Side-chain preferences of a nanobody against a Sphingomonas VRR-NUC domain-containing protein

The target was a VRR-NUC domain-containing protein from Sphingomonas, and the sequence used may represent a single domain of it. The binder was a nanobody (VHH) of 126 residues.

Target sequence: MTRIRRQSPPKLAERPIQRANIQLLAMMGCHAVHTPNGSHLAGDAVARAKQTAALKGDGVRPGFPDLTVLDQRQPRVGFMEVKREGRVDLDPDQVWWRDELQRLGFPWALVNTPDGGAVALRSWGWR

Starting nanobody sequence: EVQLVESGGGLVQPGGSLRLSCAASGFTINDRTVIHWVRRAPGKGEELVARLILVIDYTYYADSVKGRFTISADISKNTAYLQMNSLRVEDTAVYYCARADLYIGGGIVDYHIDHWGQGTLVTVSS

Predicted structure:
Amino acid sequence: MTRIRRQSPPKLAERPIQRANIQLLAMMGCHAVHTPNGSHLAGDAVARAKQTAALKGDGVRPGFPDLTVLDQRQPRVGFMEVKREGRVDLDPDQVWWRDELQRLGFPWALVNTPDGGAVALRSWGWR
Amino acid sequence: EVQLVESGGGLVQPGGSLRLSCAASGFTINDRTVIHWVRRAPGKGEELVARLILVIDYTYYADSVKGRFTISADISKNTAYLQMNSLRVEDTAVYYCARADLYIGGGIVDYHIDHWGQGTLVTVSS
């Protein structure tokens, strides 16, 4: 009899993971605020270039972390990049922001599971 | 060799209860351990049922089982459990226990399943 191979659970997309973490962080006494970064623009290359220039003029910065996390217990802020399940890679803009935020003394985390935000708060010493 | 052995499956009537066990060997369940219960119903894909993250004492449950199932671990017995109450026909599945190690490096929260048990069948039927 042939041995049955195990399968991994289906991988969650980024949006459900982001929503789950927002809810979880709220339950743990934090406000998680989504900061749009212009990363899903419609249209062809010309249309996307025009949209990008307008967003930059409005102060939108590419690669900025998806979630700004405000602690309700103490006046401190951290940042979370959200990825789909199994992904840990960062593009160059995201790397620059991670490095800059950490240089400025802010905690930064990448989360790619519905419960990764809780682990991040623990590692920051907030919970 | 890391092994996870599930037991406690069987035939049960709707509304009944079962307790699944996941006996670990080749490693010790500790604060870095993340335990999953995953199920596969006939003709369906895999569903994450529950996750226990020991270091923060946090549990996650799929909406379909919330309030009915409880994941736990007994470190002294090196065993994880899934208590299943108020069972329904749609809970019929092969249930798998799975392990992941928790890793946090450079701000990246990363864990993924690296070991699976062979499964135990739960049949909920009149």
């Amino acid at each position: 009899m042939t041995r049955i191979r195990r399968q991994s659970p289906p991988k969650l997309a980024e949006r459900p993971i982001q929503r789950a973490n927002i809810q979880l962080l709220a339950m743990m006494g934090c406000h998680a605020v989504h900061t749009p970064n212009g990363s899903h623009l419609a249209g062809d290359a010309v249309a996307r270039a025009k949209q990008t220039a307008a967003l930059k003029g409005d102060g939108v910065r590419p690669g900025f972390p998806d979630l700004t996390v405000l602690d309700q217990r103490q006046p401190r802020v951290g940042f979370m990049e959200v990825k789909r399940e199994g992904r840990v890679d960062l593009d160059p803009d995201q790397v620059w922001w991670r490095d800059e935020l950490q240089r400025l003394g802010f905690p930064w985390a990448l989360v790619n599971t519905p419960d990764g935000g809780a682990v991040a708060l623990r590692s920051w010493g907030w919970r | 060799e890391v092994q996870l052995v599930e037991s406690g499956g069987g035939l049960v009537q709707p509304g009944g209860s079962l307790r699944l066990s996941c006996a670990a060997s080749g490693f010790t369940i500790n604060d870095r351990t993340v335990i999953h219960w995953v199920r596969r119903a006939p003709g369906k894909g895999e569903e994450l049922v529950a996750r226990l993250i020991l270091v923060i004492d946090y549990t996650y449950y799929a909406d379909s089982v919330k309030g009915r199932f409880t994941i736990s671990a007994d470190i002294s017995k090196n065993t994880a459990y899934l208590q299943m109450n108020s069972l329904r026909v749609e809970d019929t599945a092969v249930y798998y226990c799975a392990r992941a190690d928790l890793y946090i490096g450079g701000g990246i929260v990363d864990y993924h399943i690296d070991h699976w048990g062979q499964g135990t069948l739960v049949t909920v039927s009149s």

The site centred on a target strand ending at Val111, the loop from Asn112 to Pro114, and the helix that follows from Asp115 to Ser123. Target Leu24, Val88 and a stretch near the N-terminus also contributed. The nanobody met the helix with CDR2, the strand, loop and helix with CDR3, and the N-terminal stretch with its framework. Residues were numbered sequentially along each chain, without an antibody numbering scheme. Nothing was measured experimentally, and all structures and binding effects were computational predictions. Each round made one mutation in the current lead, initially the starting nanobody, and compared the variant with it.

1. Y111H replaced Tyr111 in CDR3, which lay against target Thr113 and hydrogen-bonded to both Thr113 and Asp115. The change greatly decreased the binder's predicted affinity for the target. No reliable complex emerged from which to read new contacts. Histidine is also aromatic and polar, but its shorter side chain probably could not reach the partners of the tyrosine hydroxyl.

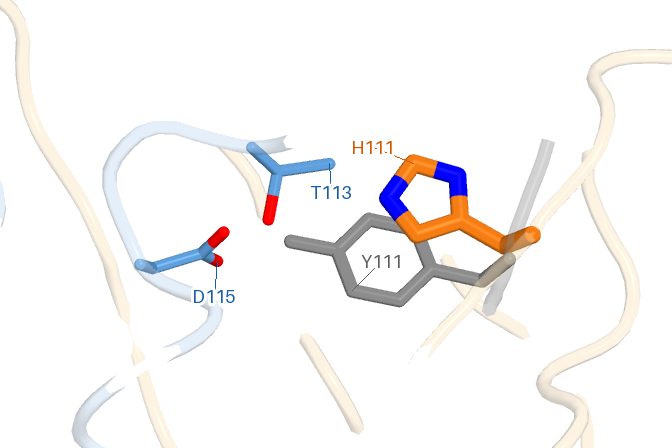
Y111H beside target Thr113 and Asp115, with the old side chain in gray, the new one in orange and the target's residues in blue. The close-ups each come from a single predicted structure, whose polar contacts are dashed; the text counts only contacts that most of the models share.

2. D110S altered Asp110 in CDR3, which only grazed target Val88 and Asn112. The variant was modelled as a much improved binder and became the current lead. Ser110 formed a hydrogen bond to target Asn112, and the neighbouring binder Val109 gained contact with target Gly116. Binder Arg40 lost its hydrogen bond to target Gln7, while binder Ile53 and Ile104 lost their packing against target Val119 and Ser123, respectively. The small hydroxyl side chain may have let CDR3 sit closer to the target, outweighing these losses.

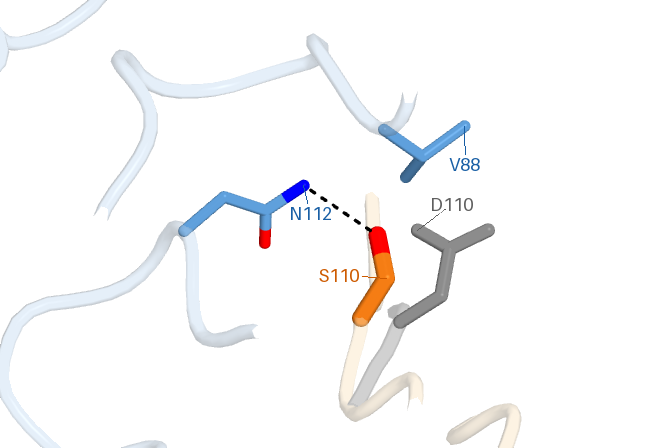
D110S with target Val88 and Asn112.

3. Y58K exchanged Tyr58 in CDR2, which rested against target Leu24 and Asp115, for lysine. This form was predicted to grip the target far less tightly, and it could not be placed with confidence. Although lysine could in principle pair with Asp115, a flexible, charged chain was probably a poor substitute for a broad ring beside the hydrophobic Leu24.

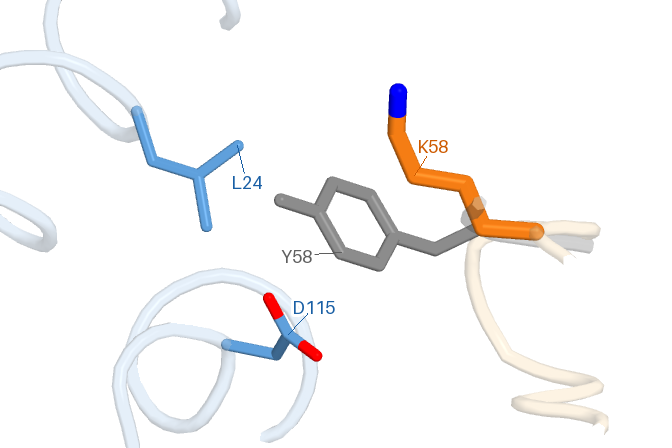
Y58K with target Leu24 and Asp115.

4. L102I converted Leu102 in CDR3, which packed against target Val119, to its isomer. The change sharply lowered predicted affinity and left the binding mode unresolved. Since size and hydrophobicity were conserved, shape was the likely cause: isoleucine branches nearer the backbone, where it may have crowded the loop.

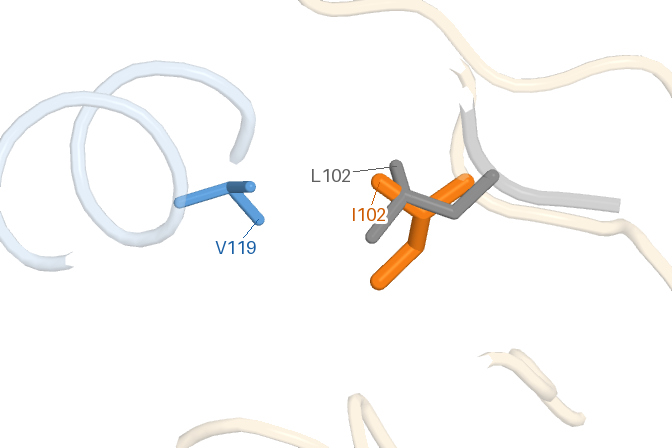
L102I next to target Val119.

5. S110N substituted asparagine for binder Ser110, the hydrogen-bond partner of target Asn112. In the prediction, the variant behaved as a severely compromised binder, with no dependable bound structure. Asparagine is neutral but about as large as the original aspartate. The advantage of serine therefore seemed to lie in its small size or hydroxyl geometry, beyond the simple removal of a charge.

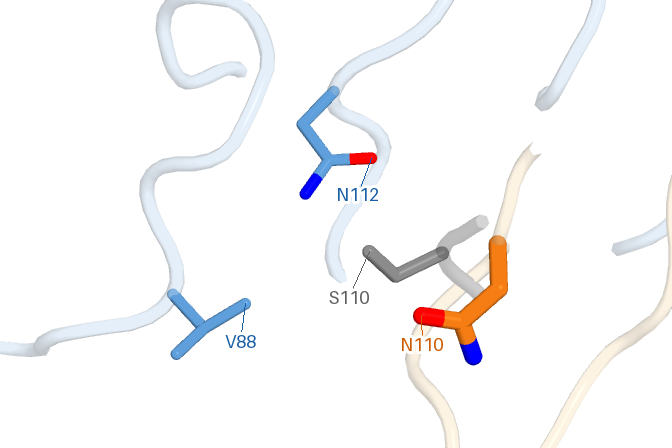
S110N with target Val88 and Asn112.

6. V109Y changed Val109 in CDR3, whose backbone hydrogen-bonded to that of target Leu110 while its side chain met target Gly116, Val119 and Ala120. The tyrosine form was expected to hold the target much less tightly. Its contacts could not be assigned reliably, but the space between strand and helix was probably too small for the ring, and accommodating it could have pulled the paired backbones apart.

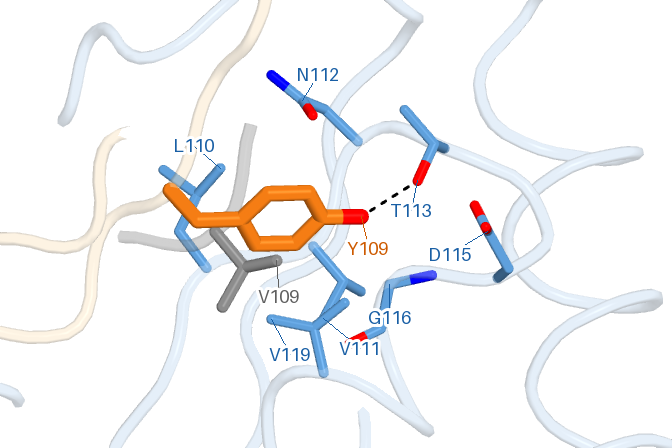
V109Y among target Leu110, Val111, Asn112, Thr113, Asp115, Gly116 and Val119.

7. R51Q replaced Arg51 in CDR2, which formed a salt bridge with target Asp115. Computed affinity fell steeply, and no trustworthy arrangement of the complex was obtained. Glutamine can donate hydrogen bonds but is shorter and uncharged, which suggested that the charge or reach of arginine was needed opposite the aspartate.

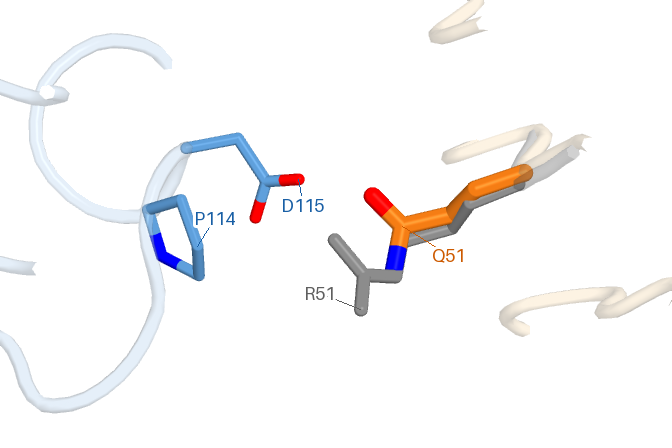
R51Q laid onto the earlier design's pose, with target Pro114 and Asp115.

8. Y103N altered Tyr103 in CDR3, which had no consistent contact with the target. The variant was predicted to be a far poorer binder, and its position on the target was uncertain. The interface contacts did not explain this result, although the ring might have supported the conformation of CDR3.

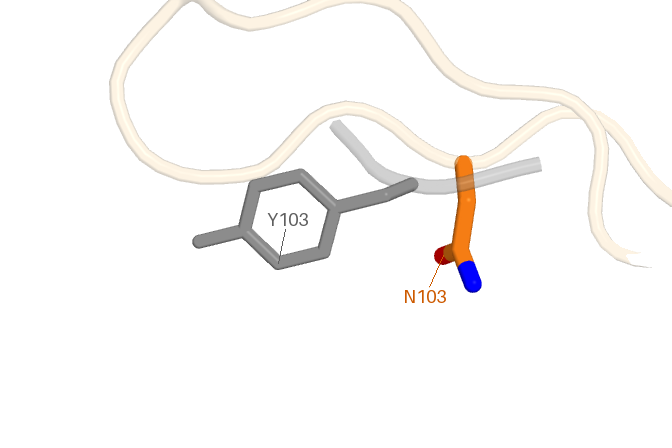
Y103N, with no target residue close enough to be drawn.

9. I108A shortened Ile108 in CDR3, which lay against target Val88 and Leu110. The modelled grip of this form was much weaker, and no well-defined complex resulted. A lone methyl group presumably could not cover these two hydrophobic residues, a contact that may also have steadied the adjacent backbone pairing.

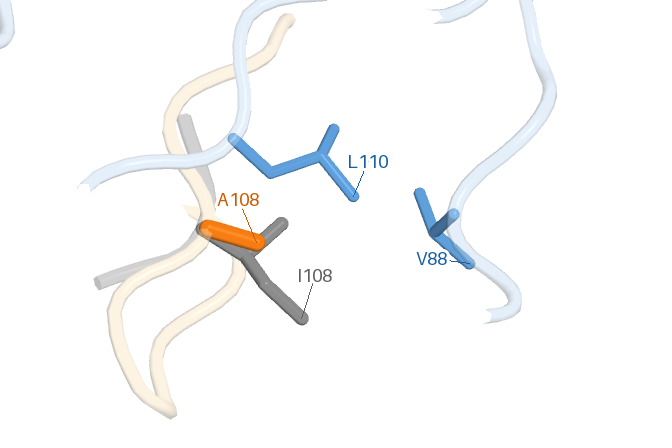
I108A with target Val88 and Leu110.

10. I53V shortened Ile53 in CDR2, which packed against target Asp115. The change increased predicted affinity, and the variant, which retained D110S, became the current lead. Val53 kept the contact with Asp115. Binder Arg51 now also touched target Pro114 and binder Val55 met target Val119, whereas binder Ile56 lost contact with target Arg122. The benefit therefore appeared indirect, with the smaller side chain perhaps letting CDR2 settle differently on the helix.

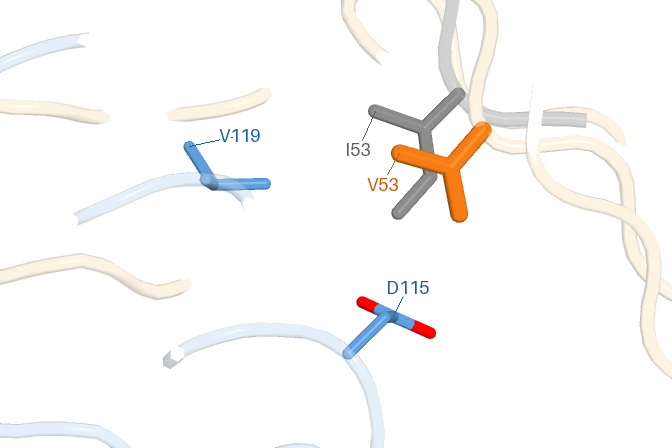
I53V with target Asp115 and Val119.

11. L102A placed alanine at binder Leu102, which still rested on target Val119. The variant was computed to be a weaker binder than the current lead. Ala102 scarcely reached Val119, and the nanobody shifted, bringing its Tyr103 against target Val119 and Ser123. Binder Val38 lost contact with target Pro9, and binder Arg51 lost both its packing against target Pro114 and its salt bridge with Asp115. Leucine thus seemed to help position the whole interface in a way that neither alanine nor isoleucine reproduced.

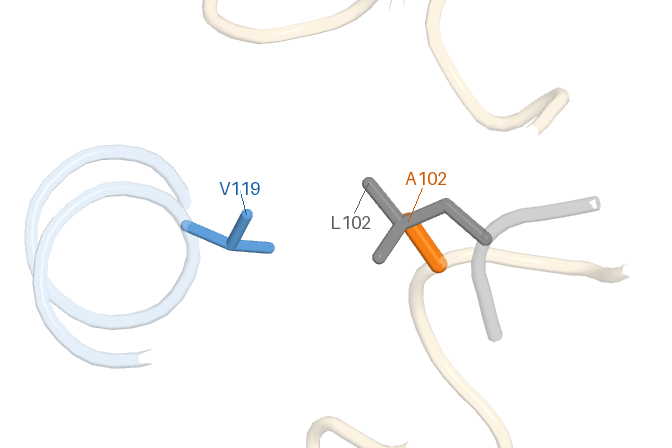
L102A next to target Val119.

12. R51L introduced leucine at binder Arg51, which in the current lead touched target Pro114 and paired with Asp115. This form was predicted to bind far less tightly and gave no credible bound geometry. With both a polar and a hydrophobic neutral replacement faring badly, the salt bridge was the most plausible basis of the preference for arginine.

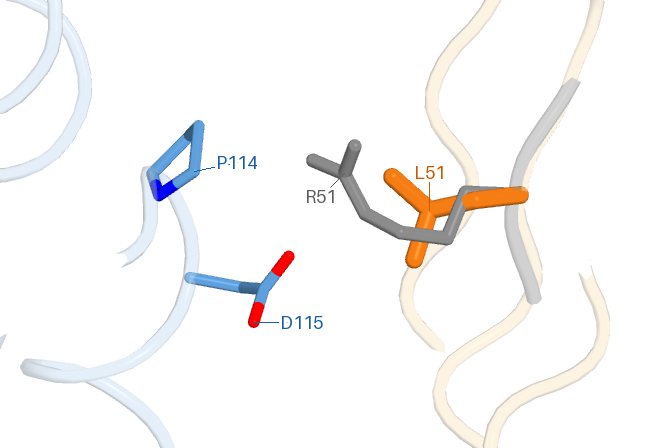
R51L laid onto the earlier design's pose, with target Pro114 and Asp115.

13. Y111G removed the side chain of binder Tyr111, which at this stage packed against target Thr113 and Asp115 and hydrogen-bonded to the latter. The change caused a large drop in predicted affinity, and the interface could not be modelled with confidence. Glycine offered neither ring nor hydroxyl and may also have loosened the loop. Taken with Y111H, this pointed to a need for the full length of tyrosine.

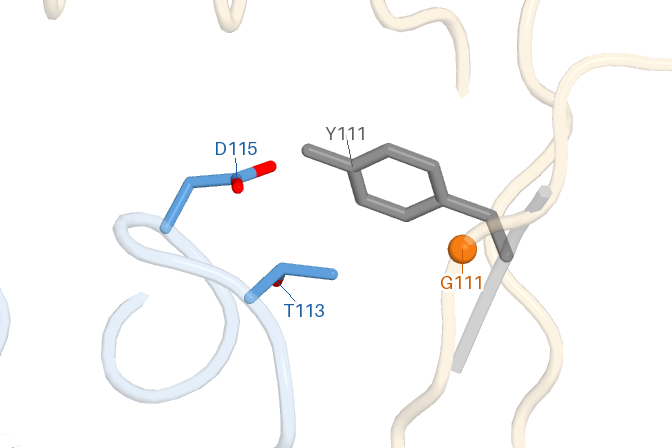
Y111G with target Thr113 and Asp115.

14. V55Y enlarged Val55 in CDR2, which touched target Val119 and hydrogen-bonded through its backbone to target Arg122. The variant behaved as an improved binder in the prediction and became the current lead. Tyr55 preserved both interactions and also packed against Arg122, with which binder Ile56 regained contact. An aromatic ring offers a broad face to the long chain and flat, charged end of arginine, which may account for the gain.

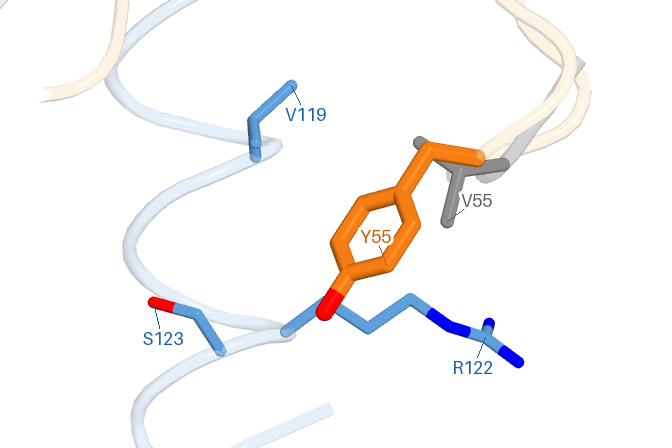
V55Y with target Val119, Arg122 and Ser123.

15. Y55N replaced binder Tyr55, which lay against target Val119 and Arg122 and made a backbone hydrogen bond to the latter. The asparagine form was predicted to grip the target less tightly. Asn55 kept the same partners and the same hydrogen bond, so the contacts alone did not explain the decline. The small amide may have buried less surface than the ring.

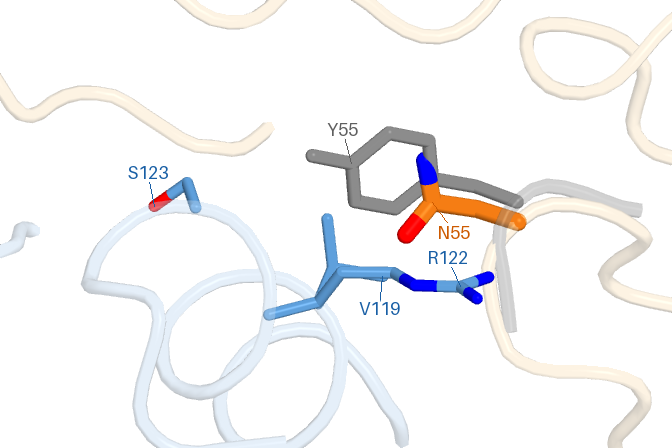
Y55N with target Val119, Arg122 and Ser123.

The highest-ranked design in the series was D110S/I53V/V55Y, from round 14. It was predicted to bind far better than the starting nanobody, and its interface was modelled with confidence.

Final nanobody sequence: EVQLVESGGGLVQPGGSLRLSCAASGFTINDRTVIHWVRRAPGKGEELVARLVLYIDYTYYADSVKGRFTISADISKNTAYLQMNSLRVEDTAVYYCARADLYIGGGIVSYHIDHWGQGTLVTVSS

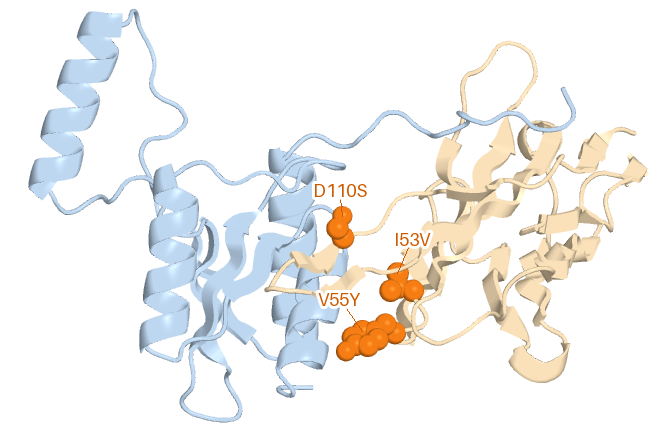
The whole final complex, with the target in pale blue, the binder in pale orange and the side chains that differ from the start as orange spheres.

Overall, the predictions favored a binder that surrounded target Asp115 with a salt bridge from Arg51, a hydrogen bond from Tyr111, and packing from Tyr58 and a compact Val53. Along the target strand, they favored backbone pairing of binder Gly107 and Val109 with target Leu110, supported by a substantial aliphatic side chain at binder position 108, a compact one at 109, and a small hydroxyl at 110 facing target Asn112. Further along the helix, target Val119 was best served by leucine at binder position 102 and by tyrosine at 55, which also covered target Arg122. The framework contacts were not tested by mutation. The binder changes to avoid, by these predictions, were neutralizing Arg51, enlarging Val109 or Ser110, truncating Ile108, shortening or rebranching Leu102, and giving up the tyrosines at 55, 58, 103 and 111, even though Tyr103 had no steady contact with the target in the final design.